Side-chain changes in a minibinder against Liberibacter ferritin

A histidine, set just after a proline in a short loop between helices, marked the site studied here on ferritin, the iron-storage protein, from Liberibacter. The starting design was an 83-residue minibinder. All structures and effects on binding described below were computed, and none was measured.

Target sequence: MSSTKIYGIVNDLMNIEYKAHYHYMQASSWAAYNNLDGCHSFLLNHAQEEYSHVMRVFKYLIDAGYNAVFYDLPKPEIKSDDVESLFSSIYQHEIIVTKAYDDALISVSEEKDNQTFCFLQWFVNEQIEEITLCRNILDKIKLIGSGPHSLYLIDLEIGKMAKKS

Starting binder sequence: GEEEKQKEIDKEAMEEFDKFLDIYLKYKKARKDDDDDDDDDSSDTESYIKEMKSILDNIFASYPGLSPELRELFLDFFNDFIQ

A model of the two together, with the target as the first chain:
Amino acid sequence: MSSTKIYGIVNDLMNIEYKAHYHYMQASSWAAYNNLDGCHSFLLNHAQEEYSHVMRVFKYLIDAGYNAVFYDLPKPEIKSDDVESLFSSIYQHEIIVTKAYDDALISVSEEKDNQTFCFLQWFVNEQIEEITLCRNILDKIKLIGSGPHSLYLIDLEIGKMAKKS
Amino acid sequence: GEEEKQKEIDKEAMEEFDKFLDIYLKYKKARKDDDDDDDDDSSDTESYIKEMKSILDNIFASYPGLSPELRELFLDFFNDFIQ
């Protein structure tokens, strides 16, 4: 059995994942409004993946007999001046989520909670993929630049990434 | 420096690829019209494909120093959206 402190930390992570879902939903809406169908599809798919992360953590807490608590969700602050600023904001958000898992693992290791340590490893691996994906998107945006068809090409390229997951 | 030279090469290659994208939009429209069977001149879509391939070949010949990432992007676009 994990300590009450460790279950509280895992509960915080569940709420961080739900906040990530909310953030991706807002970004997806902005993309759709701006006729960026590729970006919309990518962001919507990722919002659904973040929700599945919520459910994964929620199930862990429920199976442990912990009364999961959902916190207030602030309105997402999304830079929506252009596609680059949008994905820069998303990348920074993924860095925050990654740090939250890293910090949680320090506490879990200090308490020698092997069960929770193993459980959190799945999310560590997911965050490696999320960070790499965000960095690849930003690198591709910079590589394409700002020409007459750059936004069209960027949107098509990001849309391809949605279909690959 | 060398980084700025690389960015200039890539910028110039991307400017030439904008010409590819101009033709791609015409190809896309012509392919949609061929599906309607009212304009049975299939040579238009083949002509656009040949022109797009010619533009790519010229980019790679003219900019052999373009970044591997940009070269891959151009090739992947052709394979993913033209085939």

The histidine was target His149, in the loop with Gly147 and Pro148. The preceding helix supplied Leu143 and Ile144, and the following one Tyr152, Leu153, Leu156 and Lys160. The binder's first helix laid Met14, Phe17, Asp18, Leu21, Asp22, Tyr24, Leu25 and Lys28 along this surface, and its third helix added Leu70, Leu73, Phe77, Asp80 and Phe81.

A script chose the changes, all in the binder. Each mutant was made from and compared with the reference, the best design up to that point, initially the starting design.

(1) K28E/L73H underperformed in silico by a wide margin. In the reference, binder Lys28 had hydrogen-bonded to target Tyr152, and binder Leu73 had rested against target Ile144. The mutant could not be placed reliably on the target. Reversing a charge beside the tyrosine and putting a polar ring against a hydrophobic side chain were both plausible causes, but their effects were not separated.

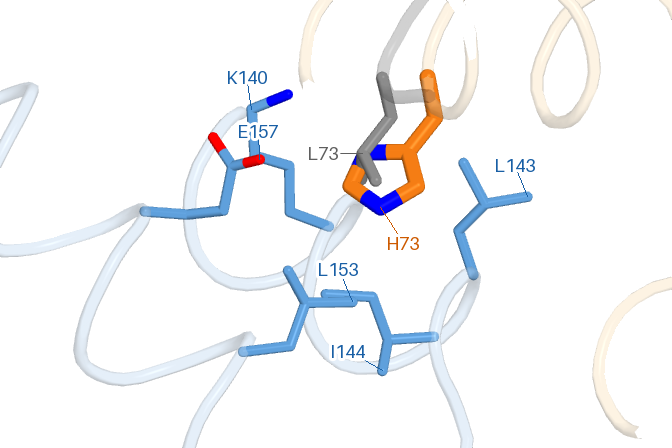
The L73H change near target Leu143, Ile144 and Leu153, with the old side chain in gray, the new one in orange and target residues in blue. The close-ups each come from a single predicted structure, whose polar contacts are dashed; the text goes by what most predictions agree on, which may be fewer bonds.

(2) Y24F had essentially no predicted effect. Phenylalanine at this first-helix position lay against target Tyr152 as the original tyrosine had. The hydroxyl group therefore seemed dispensable as long as the aromatic ring remained.

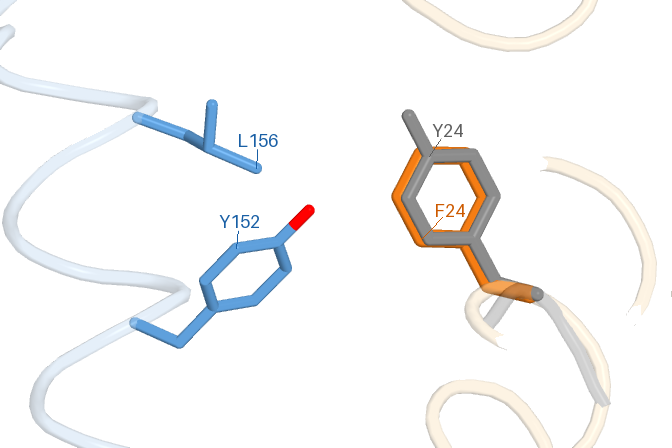
The Y24F change with target Tyr152 and Leu156.

(3) E69N left the binder about as likely to bind, by the model. Glu69, in the third helix, had only grazed target Leu143, and the shorter, uncharged asparagine did the same. The negative charge appeared to contribute little at this edge of the interface.

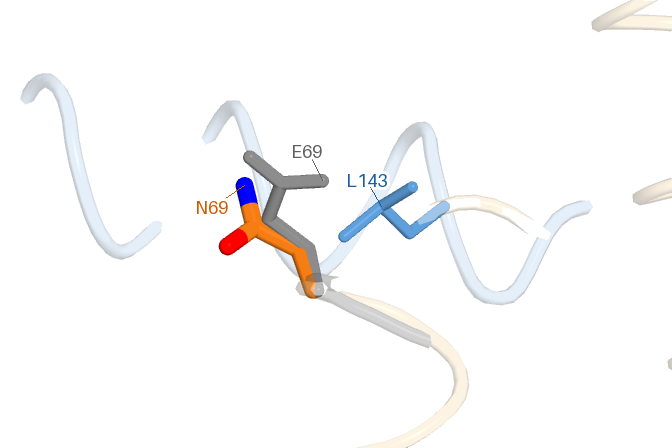
The E69N change with target Leu143.

(4) For M14V, the predicted effect was strongly negative. Met14, in the first helix, had reached both Ile144 and Leu153 of the target, whereas the valine mutant yielded no dependable model of the complex. Valine is also hydrophobic, but it is short, branched near the backbone and less suited to helices, so it probably could not fill the space occupied by the long, flexible methionine.

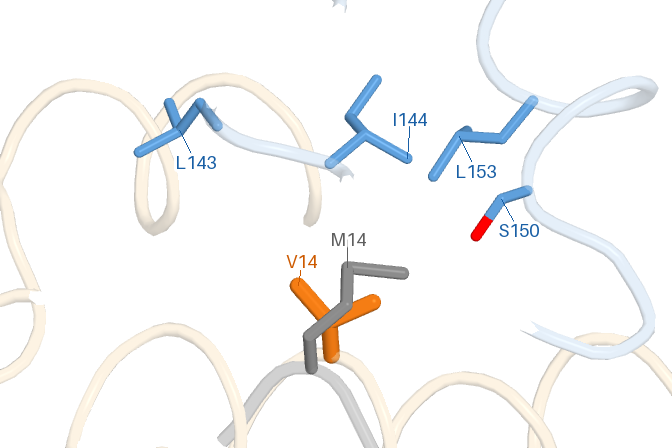
The M14V change among target Leu143, Ile144, Ser150 and Leu153.

(5) I9L performed much like the reference in silico. Neither side chain at this first-helix position made lasting contact with ferritin, consistent with a conservative exchange outside the binding surface.

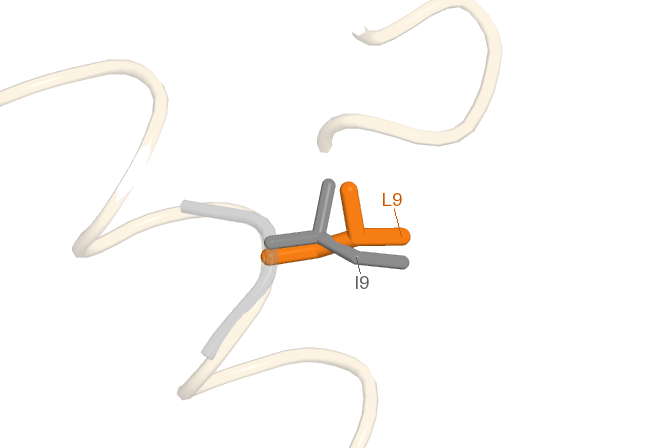
The I9L change, with no target residue near enough to be drawn.

(6) L21N/F81Y was far less likely to bind, by the model. Binder Leu21 had sat against target His149 and Leu153, and binder Phe81, at the end of the third helix, against target Leu156 and Lys160. No trustworthy binding arrangement emerged for the mutant. Both changes added polarity to hydrophobic contacts, and this mutant alone could not show which mattered.

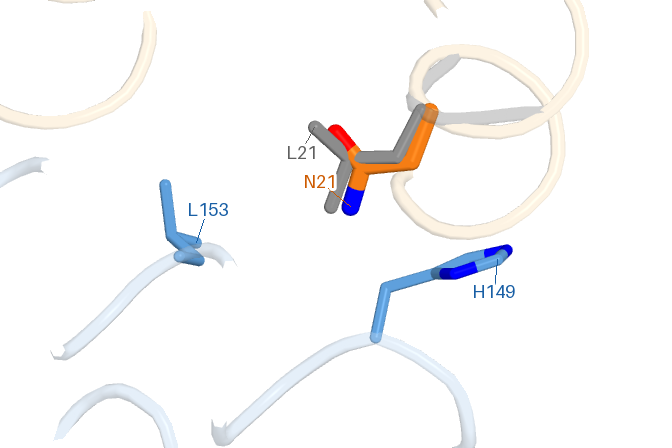
The L21N change near target His149 and Leu153, with the double mutant laid onto the earlier design's pose.

(7) With E69L, the predicted effect was neutral. Where the binder's glutamate had merely brushed target Leu143, leucine settled against Asp139, Lys140 and Leu143, and binder Leu73 additionally reached target Glu157. The extra contact brought no evident benefit, perhaps because much of it was with charged residues at the rim. The change was not retained.

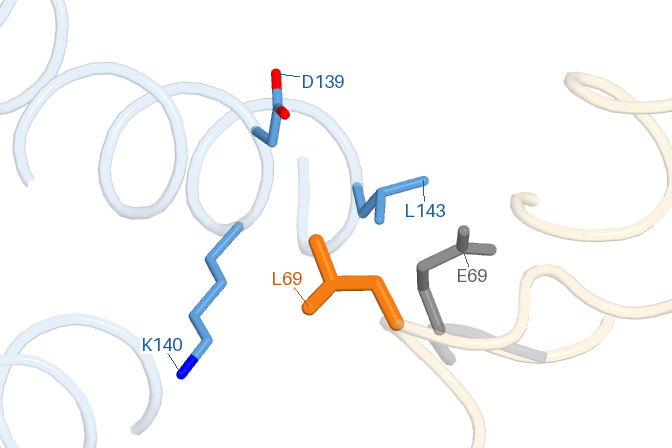
The E69L change with target Asp139, Lys140 and Leu143.

(8) D22H/E69K neither outperformed nor underperformed the reference in silico. Binder Asp22 had hydrogen-bonded to target His149; the new histidine leaned on that residue instead, while binder Asp18 gained hydrogen bonds to its side chain and backbone. Binder Lys69 formed a salt bridge with target Asp139 and lay closer against Leu143. Asp18 may have compensated for the lost bond, and the new charge pair produced no net gain in this combination.

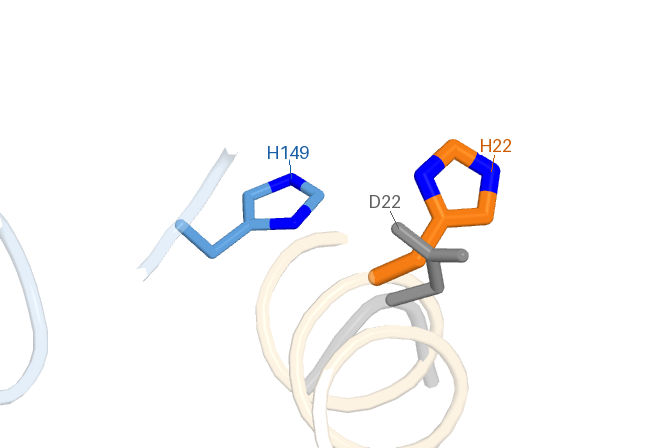
The D22H change with target His149.

(9) L21N, on its own, underperformed severely in silico. With the leucine that had covered target His149 and Leu153 gone, the binder again found no well-defined position on ferritin. This change was thus sufficient for a loss like that of mutant 6, leaving the effect of F81Y unknown. A small polar amide was probably a poor partner for the hydrocarbon side chain of Leu153.

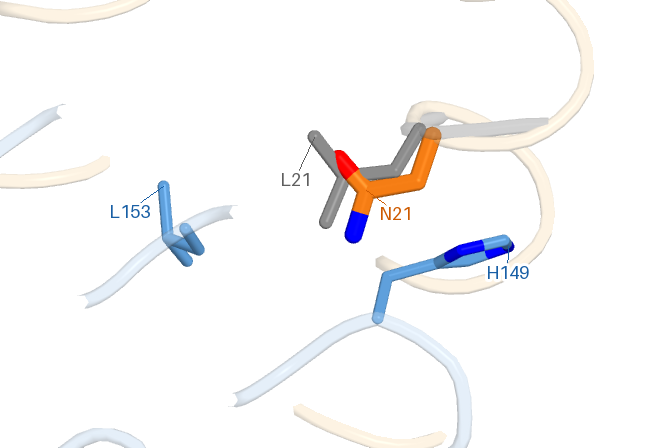
The L21N change near target His149 and Leu153, with the single mutant laid onto the earlier design's pose.

(10) The predicted effect of L21Y was negative and large. The complex could still be modelled, but the tyrosine met target His149 and Tyr152 and left Leu153. Binder Met14 also lost Leu153, and binder Leu25 and Lys28 lost their contacts with Tyr152, although Leu73 gained one with target Glu157. The bulky ring apparently displaced its neighbors, suggesting that position 21 needed the right shape as well as a nonpolar surface.

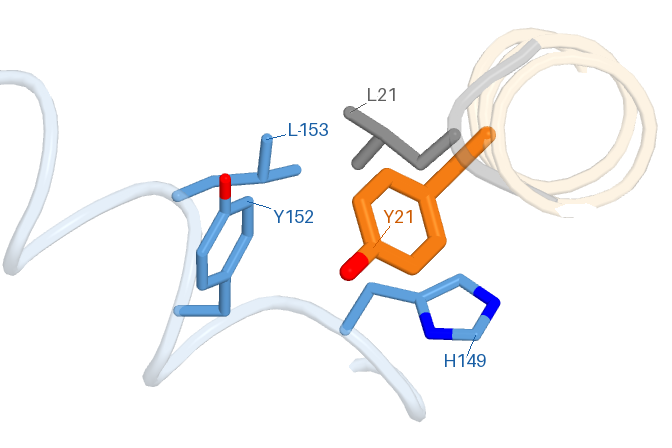
The L21Y change with target His149, Tyr152 and Leu153.

(11) D10N/F78W outperformed the reference in silico. Position 10, in the first helix, only skimmed target Leu143 before and after, and position 78, in the third, had no persistent target contact with either ring. Elsewhere, binder Met14 drew away from target Leu153 and binder Phe81 from target Leu156, while binder Asp80 fitted less closely against target Lys160 but kept its salt bridge. These contacts did not explain the gain. An effect within the binder's own fold was possible, but neither change was tested alone. Both were carried into the new reference.

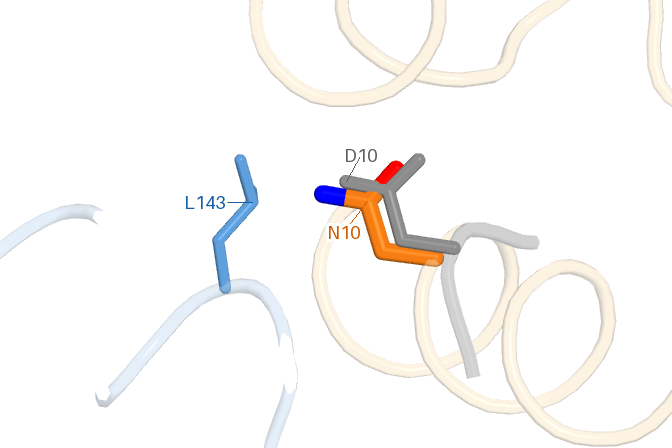
The D10N change with target Leu143.

(12) D22A/K32E was, by the model, about as likely to bind as the new reference. Alanine gave up the hydrogen bond from binder Asp22 to target His149 and scarcely reached the ring, while position 32 stayed clear of the target with either charge. Binder Asp18 again picked up hydrogen bonds to His149, possibly offsetting the loss, and binder Phe81 returned to target Leu156.

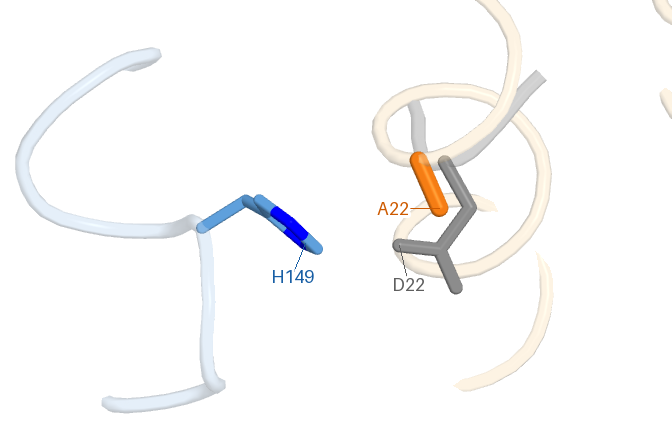
The D22A change with target His149.

(13) D22G had a positive predicted effect. Glycine lacked the aspartate's hydrogen bond and was left with only marginal contact with target His149. Binder Asp18, a helical turn away, now lay against target Gly147 and gained hydrogen bonds to His149 that involved the backbones of both partners. Removing the side chain may have let the loop sit closer. However, Asp18 had also gained bonds in mutants 8 and 12 without a net benefit, so the explanation remained tentative. This mutant became the reference.

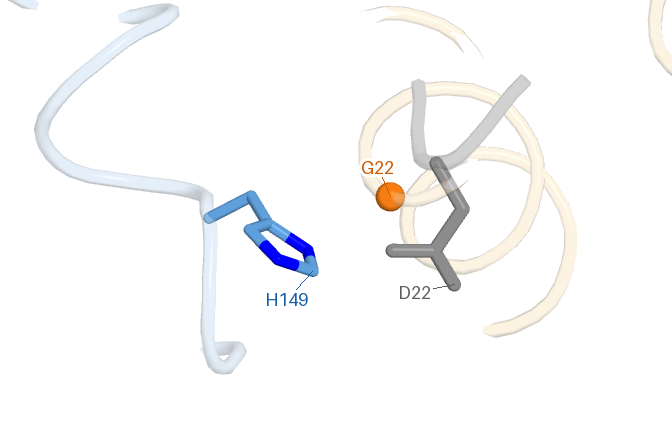
The D22G change with target His149.

(14) D18G/E69F made binding much less likely, by the model. Binder Asp18 had fitted along target Gly147, Pro148 and His149 and hydrogen-bonded to the histidine, whereas binder Glu69 had hardly reached target Leu143. The mutant's placement was too uncertain to interpret. Since position 69 had tolerated asparagine, leucine and lysine, loss of the loop-binding aspartate was the likelier cause, though a penalty from phenylalanine was not excluded.

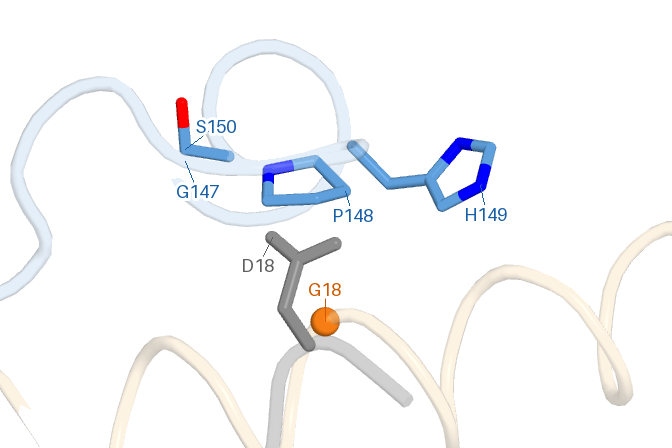
The D18G change beside target Gly147, Pro148, His149 and Ser150.

(15) L21K fell far short of the reference in silico. No credible complex was obtained once lysine replaced the binder leucine lying against target His149 and Leu153. Burying a charge there would be costly. Together with the asparagine and tyrosine mutants, this suggested a requirement for a nonpolar side chain of about leucine's size.

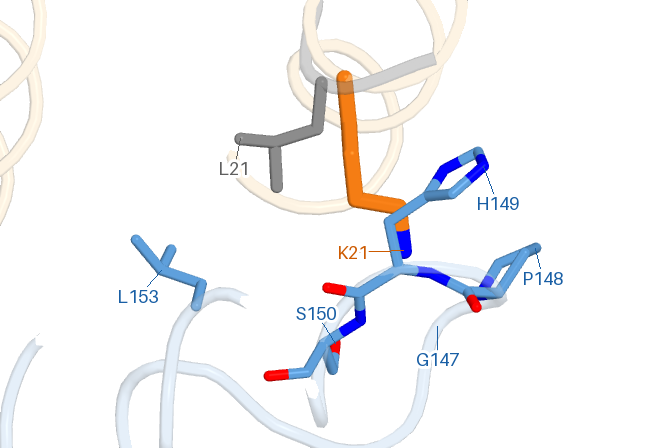
The L21K change near target His149 and Leu153, with the mutant laid onto the earlier design's pose.

(16) The predicted effect of D80Y was plainly negative. Binder Asp80, late in the third helix, had formed a salt bridge with target Lys160; tyrosine lay against the lysine but could not pair with its charge. Binder Phe81 regained target Leu156, while binder Asp18 slipped away from target Gly147. The added aromatic contact apparently did not make up for the lost ion pair.

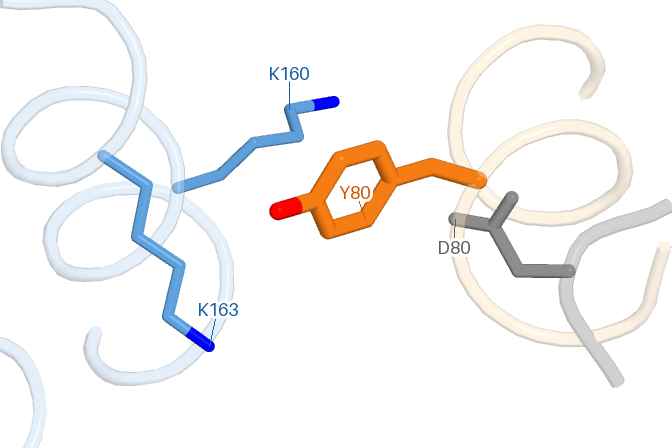
The D80Y change with target Lys160 and Lys163.

(17) K7E made no appreciable difference in silico. Neither lysine nor glutamate at this position early in the first helix engaged the target consistently, which probably explained why a full charge reversal was tolerated.

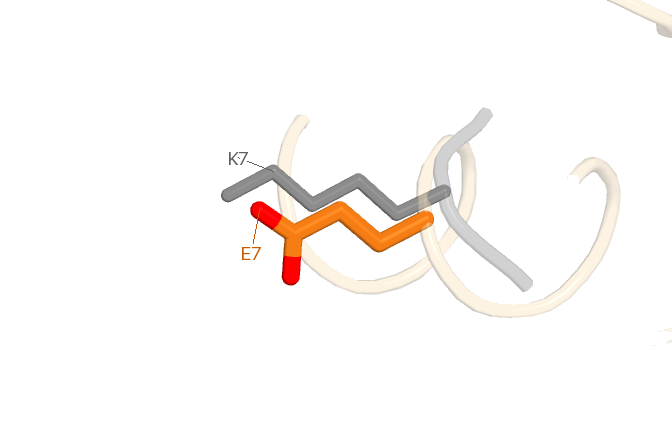
The K7E change, with no target residue close enough to appear.

(18) Y24L/D80Q underperformed the reference heavily in silico. Binder Leu24 kept only a glancing contact with target Tyr152, on which the original ring had rested, and binder Gln80 replaced the salt bridge to target Lys160 with a hydrogen bond. Either loss, or both, could have been responsible. The result was consistent with mutant 2, where keeping the ring was harmless, and with mutant 16, where removing the charge was costly.

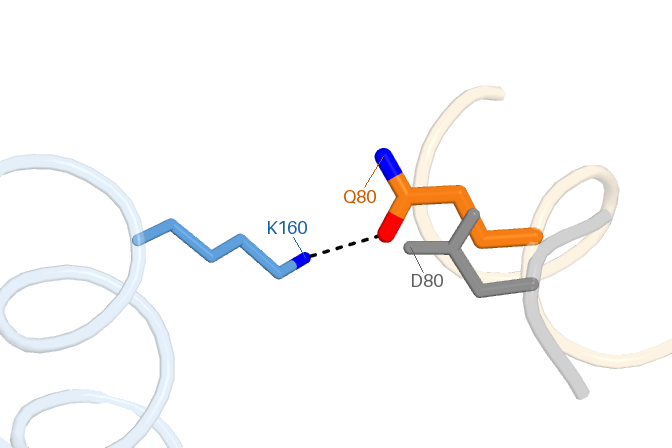
The D80Q change with target Lys160.

The best design overall was mutant 13, which carried D10N/D22G/F78W. It outperformed the starting design in silico, and its interface was predicted with confidence.

Final binder sequence: GEEEKQKEINKEAMEEFDKFLGIYLKYKKARKDDDDDDDDDSSDTESYIKEMKSILDNIFASYPGLSPELRELFLDFWNDFIQ

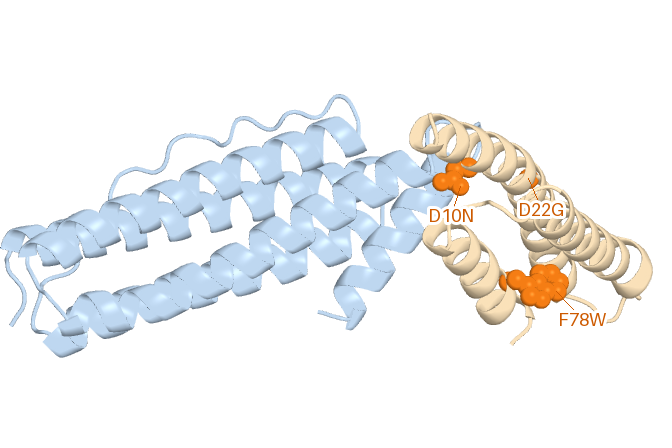
The whole final complex, with the target in pale blue, the binder in pale orange and the side chains that differ from the start as orange spheres.

Overall, the predictions favored a well-fitted hydrophobic core over target Ile144 and Leu153. The clearest preferences were for leucine at binder position 21, where polar, charged and bulkier replacements all fared badly, and for methionine over valine at position 14. Binder Phe17, Leu70, Leu73 and Phe77 extended this nonpolar surface from target Leu143 to Leu156, although none was changed individually.

At the His149 loop, the predictions favored glycine at binder position 22 and, less directly, a hydrogen-bonding aspartate at 18. Target Tyr152 appeared best served by an aromatic ring at binder position 24, with or without a hydroxyl, alongside Leu25 and Lys28. Target Lys160 called for a negative charge at binder position 80. Asn10 and Trp78 were favored as a pair, for reasons that remained unclear, while the changes at positions 7, 9 and 69 offered no predicted gain. The features to avoid, by the model, were polar or ill-fitting side chains in the core and loss of the aspartates facing His149 and Lys160 from positions 18 and 80.